User: How can a nanobody grip a surface crowded with charged side chains that are already comfortable in water? The target is a DUF503 domain-containing protein from Actinomycetota.

Target sequence: MSAGYVGILTVELHFPEAGSLKGKRKYVKSAKAQLQQRFGASVAEVDHHELWQRSRLTLSCVARDHRELLQLLDGAERYLAGQEFELAGVEREIVSLDDSL

Starting nanobody: QVQLVESGGGLVQAGGSLRLSCAASGFTISDYTMAWFRRAPGKEREFVAAISGYSDYPFYTDSVKGRFTISRDHAKNTVSLQMNSLRPEDTAVYYCAAIDRARTSRYPEEYDYWGQGTRVTVSA

Predicted starting complex, target first:
């Protein structure tokens, strides 16, 4: 019956301490790696690639049940909120795969 | 019919404390991310704090971290902002705002519902 759940976070990150595009990309690369390692997330930078002090990331997690998915998304949000960069915005979408399409 | 009504503003000396409250009617605050913004004279609205509708995780602007605490009371359908160690630069009209719980944002234009504001004046 159930095919699981997909959760999507789109996040706006600000890097007020970045002094170069190279410096920003280092923060983004580290954040992507940590999101993948800690939460099993698939992560892409989806906007602001050429801005020194901003990035938009979209990440997805899958889980068997809704509670497990919420724990992953909440954990990812808390991780991002606790970093040296600023978590300026979060948008969350949850899709049940047995109800999708 | 949705209303947000702020209270608790007033005049306080620097170093003092105030607790702002925002009462919501016409919706249940657990379905929303709740936030406080402020507007100092001659300035644009600035983000102060938000509490995530999903996680209850609080977000703060850097200048208020360690001094302000956002919280919500689901039974009273209210969100509060405890403001300690107040400074003259905290002087502003404080606004309560709400957006769908799927979102949290530091940008005021993202918020759908707003209160009329409560004035906080911090004297030197």
């Amino acid at each position: 019956m159930s095919a699981g759940y997909v959760g999507i976070l789109t996040v706006e990150l600000h890097f007020p301490e970045a002094g170069s595009l190279k410096g920003k990309r280092k923060y983004v690369k580290s954040a992507k790696a940590q999101l993948q390692q800690r939460f099993g997330a698939s992560v892409a930078e989806v906007d602001h690639h050429e801005l020194w002090q901003r990035s938009r990331l979209t990440l997805s997690c899958v889980a068997r049940d809704h509670r497990e998915l919420l724990q992953l998304l909440d954990g990812a949000e808390r991780y991002l909120a606790g970093q040296e960069f600023e978590l300026a915005g979060v948008e969350r979408e949850i899709v049940s795969l047995d109800d999708s399409l | 019919q949705v209303q947000l009504v702020e209270s608790g503003g007033g005049l306080v000396q620097a170093g003092g404390s105030l607790r702002l409250s925002c009462a919501a009617s016409g919706f249940t605050i657990s379905d929303y991310t709740m936030a406080w913004f402020r507007r100092a004279p001659g300035k644009e609205r600035e983000f102060v704090a938000a509490i995530s509708g999903y996680s209850d995780y609080p977000f703060y602007t850097d200048s208020v971290k360690g001094r302000f605490t956002i919280s919500r009371d689901h039974a009273k359908n209210t969100v509060s902002l405890q403001m300690n160690s107040l400074r003259p630069e905290d002087t502003a009209v404080y606004y309560c705002a709400a957006i769908d719980r799927a979102r949290t944002s530091r940008y005021p234009e993202e918020y759908d519902y707003w209160g009329q504001g409560t004035r906080v004046t911090v004297s030197a």

Advisor: The site spans a helix and a neighbouring strand, so a binder can pair with exposed backbone, cover nonpolar atoms and offer partners to the charges. The structures and binding outcomes here all come from computation, and none is measured. Numbering runs sequentially along each chain, without an antibody scheme.

User: What does R103→F do in the binder's CDR3?

Advisor: R103 lies against target E91. The mutation brings a large predicted loss, and the binder cannot be placed reliably. Phenylalanine probably suits this acidic neighbour poorly.

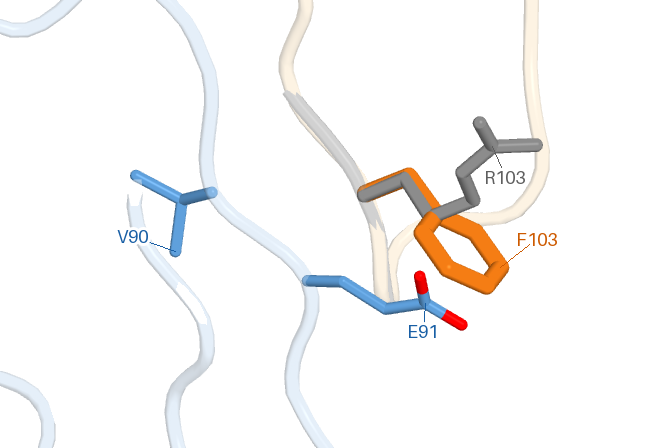
R103→F overlaid on the earlier pose near target V90 and E91, with the old side chain gray, the new one orange and target residues blue. Dashes in these pictures mark polar contacts in a single prediction; the text counts only contacts that most of the models share.

User: And Y57→V, in CDR2?

Advisor: Y57 rests on R78 and A81 of the target helix. Valine is predicted to be damaging, leaving the binding arrangement uncertain. It may be too short to cover what the ring covers.

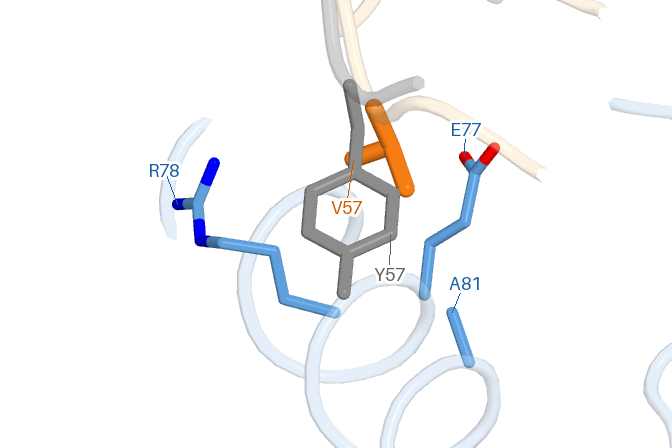
Y57→V beside target E77, R78 and A81.

User: What about Y57→G?

Advisor: Removing that same ring from target R78 and A81 gives a large predicted loss, with no dependable placement. Glycine has no side chain, which may explain why it fares worse than valine.

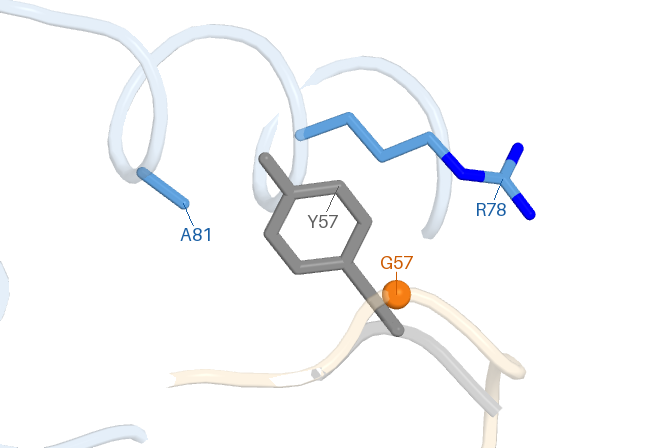
Y57→G on the earlier pose, with target R78 and A81.

User: How does S55→Y/A102→P fare?

Advisor: S55 touches target D74, and A102 forms a backbone hydrogen bond with target R92. The pair is predicted to be very damaging, and its contacts are unclear. Proline may distort the backbone pairing, or tyrosine may crowd the helix.

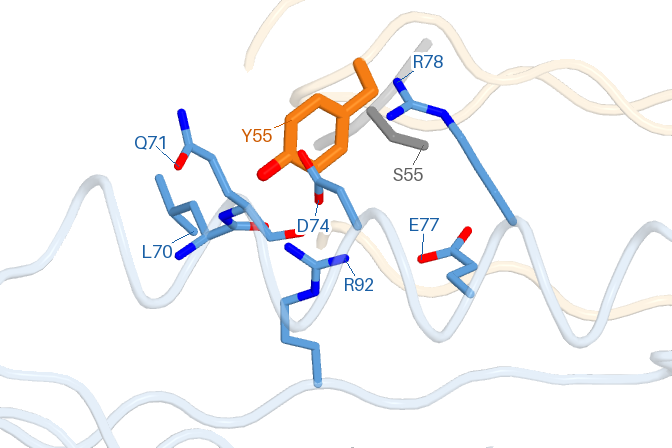
S55→Y on the earlier pose, near target D74, E77 and R78.

User: Suppose the step is Y57→D/R106→H.

Advisor: Y57 covers target R78 and A81. R106 lies along target E86 and A88, forms a salt bridge with E86, and hydrogen-bonds to the backbone of L87 and A88. A large predicted loss follows, without a trustworthy complex. Both replacements may lack the necessary reach.

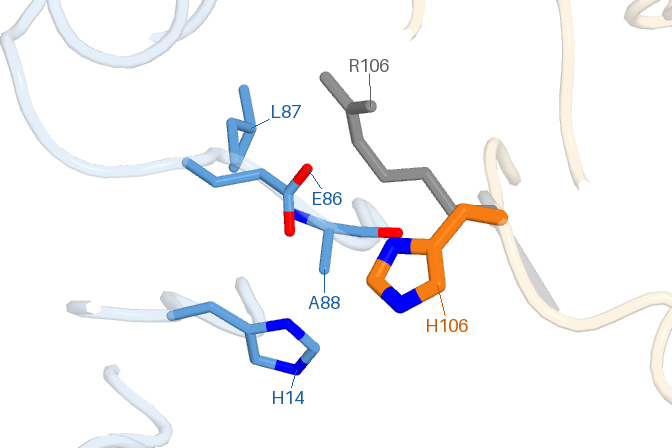
R106→H on the earlier pose, near target E86, L87 and A88.

User: What happens with Y54→T?

Advisor: Y54 leans on target L70 and R92. Threonine is predicted to be strongly damaging. No clear arrangement emerges, but a short side chain plausibly fails to span that gap.

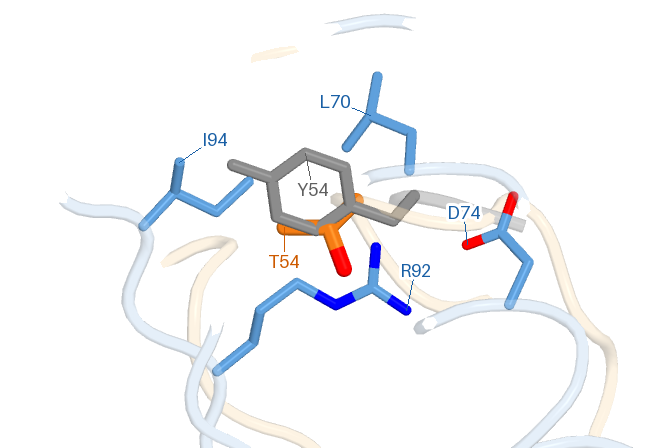
Y54→T near target L70 and R92.

User: And S52→Y/A102→D?

Advisor: S52 just grazes target E77, while A102 pairs with the backbone of target R92. The predicted loss is large and the placement uncertain. Added bulk or added negative charge near the target's glutamates could be responsible.

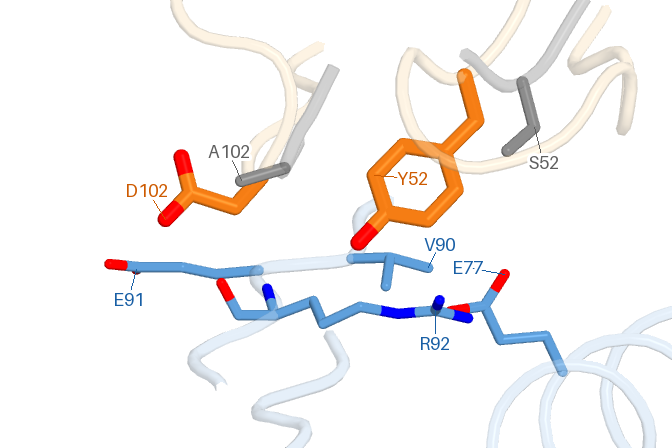
S52→Y/A102→D with target E77, E91 and R92.

User: What comes of S52→N/F59→E?

Advisor: S52 skims target E77, and F59 sits against target E77, A81 and L87. This step is predicted to be very damaging, with no reliable contacts to inspect. A glutamate near E77 may be repelled, though asparagine could contribute.

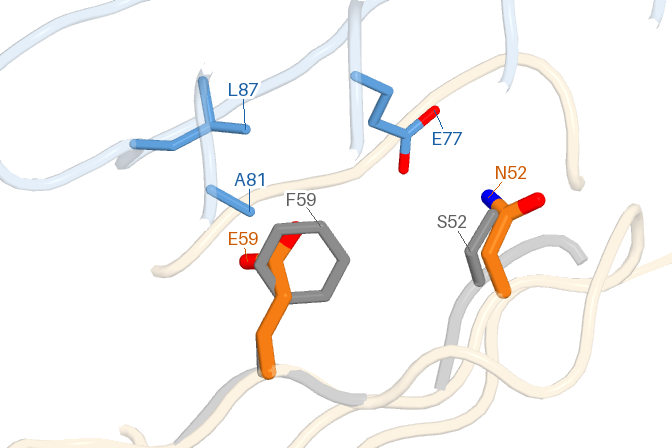
S52→N/F59→E on the earlier pose, with target E77, A81 and L87.

User: How about S55→A/A102→N?

Advisor: S55 meets target D74, and A102 bonds to the backbone of target R92. The result is a large predicted loss. Without a credible complex, the contacts cannot say which mutation is responsible.

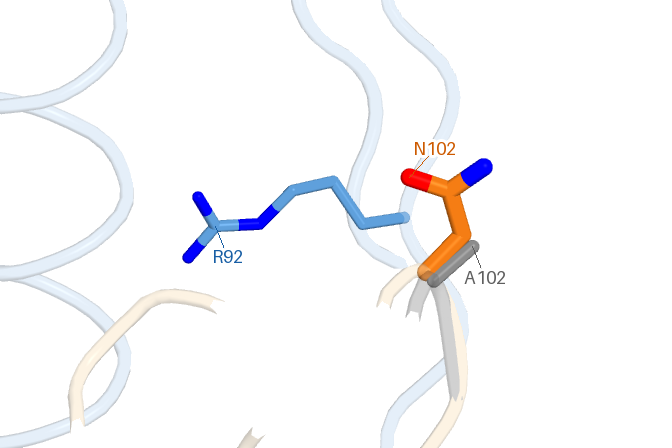
A102→N beside target R92.

User: What does R103→K/S105→W do?

Advisor: R103 contacts target E91, while S105 only brushes target A88 and G89. Together the mutations are predicted to be severely damaging, and the placement is unresolved. Lysine keeps the charge, so arginine's shape may matter, or tryptophan may not fit.

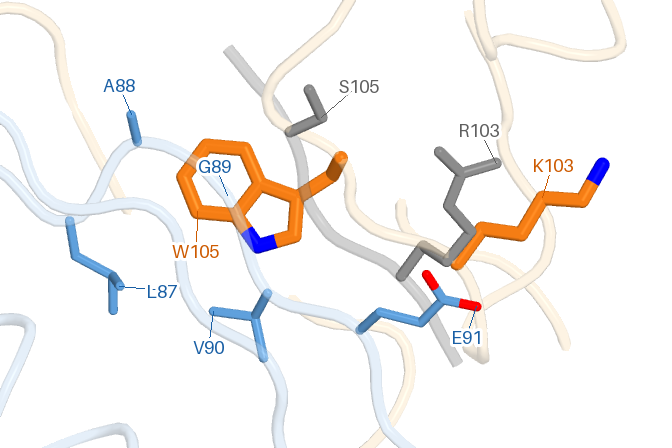
R103→K/S105→W on the earlier pose, along target A88, G89 and E91.

User: And Y57→V/R106→F?

Advisor: Y57 lies on the target helix, and R106 holds target E86 through A88. The predicted loss is large, with no settled arrangement. Since valine alone costs less, phenylalanine probably adds harm here, perhaps by removing arginine's polar contacts.

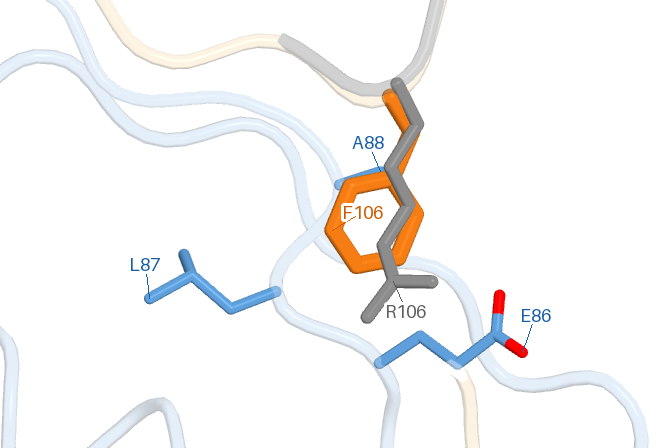
R106→F near target E86, L87 and A88.

User: What about S105→N alone?

Advisor: S105 makes only glancing contact with target A88 and G89. Asparagine is predicted to be very damaging, and the binder has no dependable position. Those faint contacts do not explain the result.

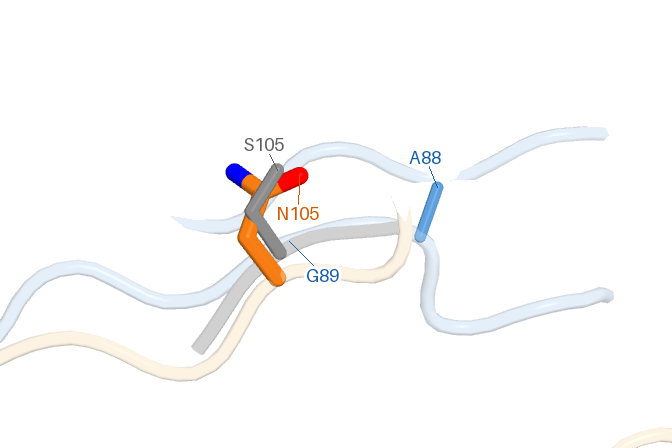
S105→N beside target A88 and G89.

User: How does T104→F fare?

Advisor: T104 shares a backbone hydrogen bond with target V90. The mutation yields a predicted gain and becomes part of the best design so far. F104 keeps the bond and settles against target A88, G89 and V90. Alanine and glycine are small, likely leaving room for a ring to cover the strand.

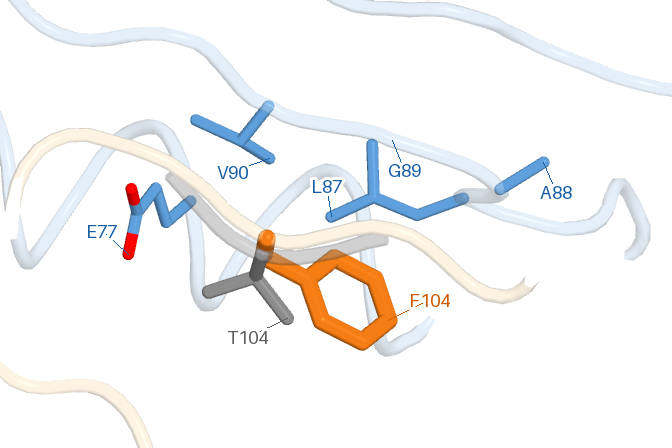
T104→F with target A88, G89 and V90.

User: From there, what does A102→N/R106→W do?

Advisor: A102 touches target R92 and pairs with its backbone, while R106 holds target E86 through A88. This step is predicted to be advantageous, and both mutations carry forward. N102 keeps alanine's contacts. W106 retains contact with E86 and the backbone bond to A88, but loses the salt bridge and the L87 bond.

Meanwhile, binder Y54 leaves target L70, meets V90 and hydrogen-bonds to E77. That shift may explain the gain, but neither mutation can be credited alone.

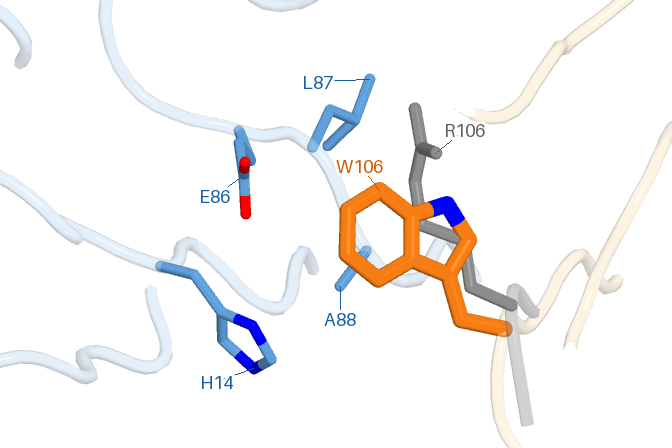
R106→W near target H14, E86 and A88.

User: What about Y54→H?

Advisor: Y54 now bonds to target E77 and touches V90 and R92. Histidine gives a predicted loss. It contacts and hydrogen-bonds to R92 but loses the other two, suggesting that tyrosine's longer reach matters.

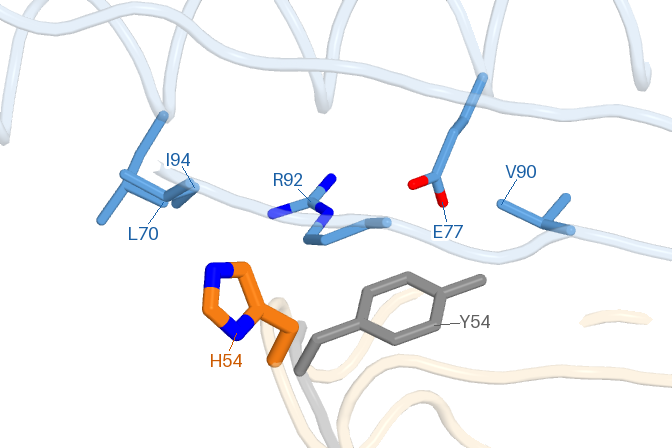
Y54→H among target E77, V90 and R92.

User: And Y54→E/F104→I?

Advisor: Y54 spans target E77, V90 and R92, and F104 covers target A88 through V90. Replacing both is predicted to be highly damaging, leaving no reliable placement. Repulsion from E77 and lost aromatic surface are both plausible causes.

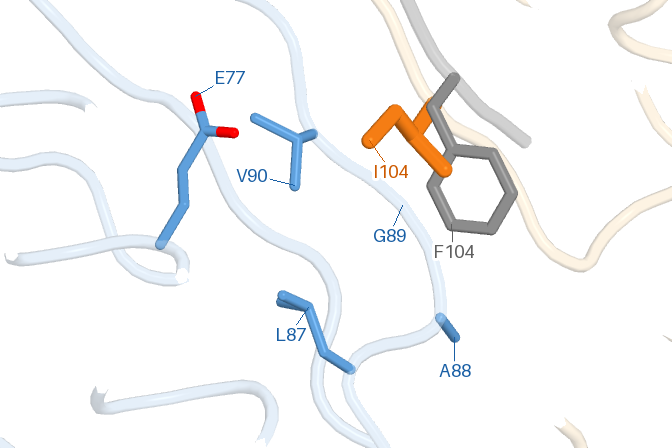
F104→I near target A88, G89 and V90.

User: What does S105→N do in this background?

Advisor: S105 still only skims target A88 and G89. This time asparagine is predicted to be tolerated, with essentially no change, so serine stays. N105 makes equally faint contact. Perhaps the surrounding interface now absorbs a disturbance that the starting one cannot.

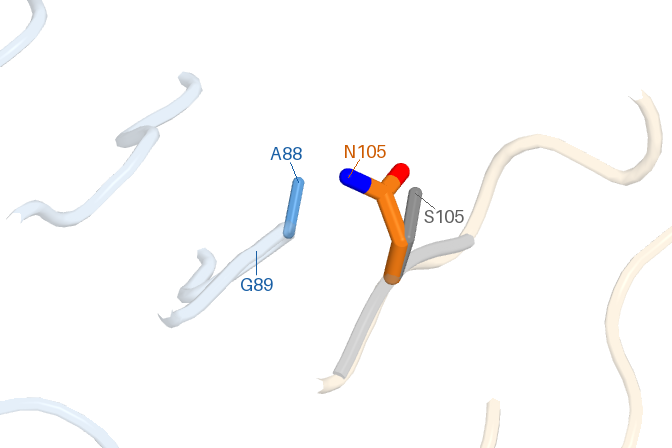
S105→N next to target A88 and G89.

User: How about Y57→W/W106→R?

Advisor: Y57 rests on target R78 and A81, while W106 touches target E86 and pairs with the backbone of A88. A predicted gain makes this the best design so far. W57 lies against R78 alone, and R106 restores the E86 salt bridge and L87 bond. A close approach between binder D62 and target E86, both negative, also disappears. Better charge matching or a broader ring against arginine could each help.

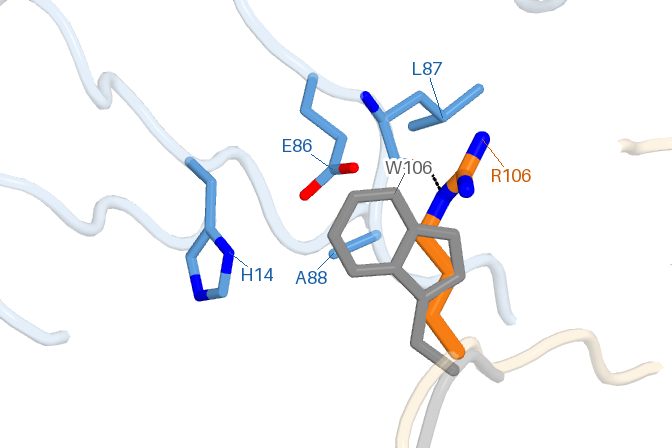
W106→R with target E86, L87 and A88.

User: What happens with F59→Y/Y107→N?

Advisor: F59 by now only grazes target E77 and L87. Y107 hydrogen-bonds to target H14 and touches it and A88. The pair is predicted to be advantageous and is kept. Y59 sits against E77 and L87 and hydrogen-bonds to E77, whereas N107 has no lasting target contact. The added hydroxyl may outweigh the lost H14 bond, though the mutations are not tested separately.

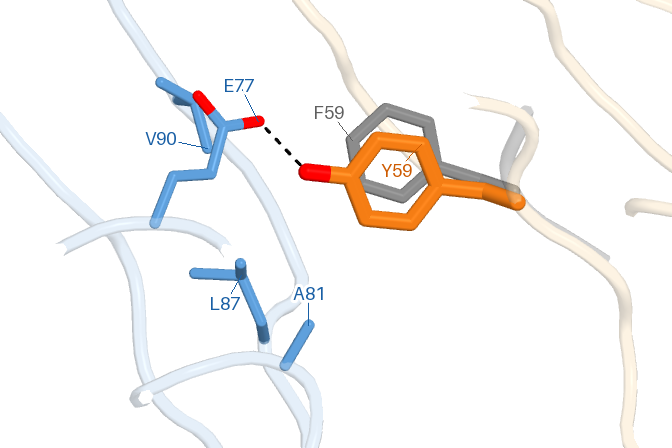
F59→Y near target E77 and L87.

User: Which design is best overall?

Advisor: It carries Y57→W/F59→Y/A102→N/T104→F/Y107→N, a large predicted gain over the start, with a confidently modelled interface.

Final sequence: QVQLVESGGGLVQAGGSLRLSCAASGFTISDYTMAWFRRAPGKEREFVAAISGYSDWPYYTDSVKGRFTISRDHAKNTVSLQMNSLRPEDTAVYYCAAIDRNRFSRNPEEYDYWGQGTRVTVSA

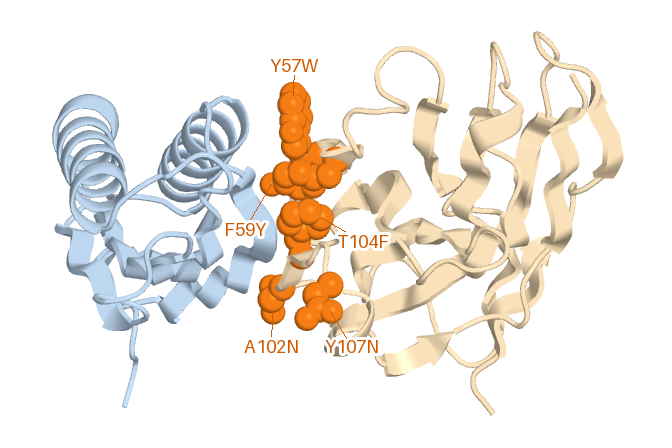
The final complex, with the target pale blue, the binder pale orange and side chains that differ from the start as orange spheres.

User: What does this target want from a binder?

Advisor: The predictions favor a CDR3 whose backbone pairs with the target strand, joining binder positions 102, 104 and 106 to target R92, V90 and A88. They favor phenylalanine at 104 over target G89 and V90, and arginine at 103 beside target E91. At 106, arginine reaches target E86 and the L87 backbone, although tryptophan also appears in an improved design.

In CDR2 they favor aromatic side chains: a broad ring at 57 against target R78, and tyrosines at 54 and 59 that both hydrogen-bond to target E77.

They argue against shrinking binder 54 or 57, or putting phenylalanine at 103. Acidic residues near target E77 and proline in the paired backbone look risky too, though that evidence comes only from double mutations. Context also matters, since asparagine at binder 105 is predicted to be very damaging in one design and tolerated in another.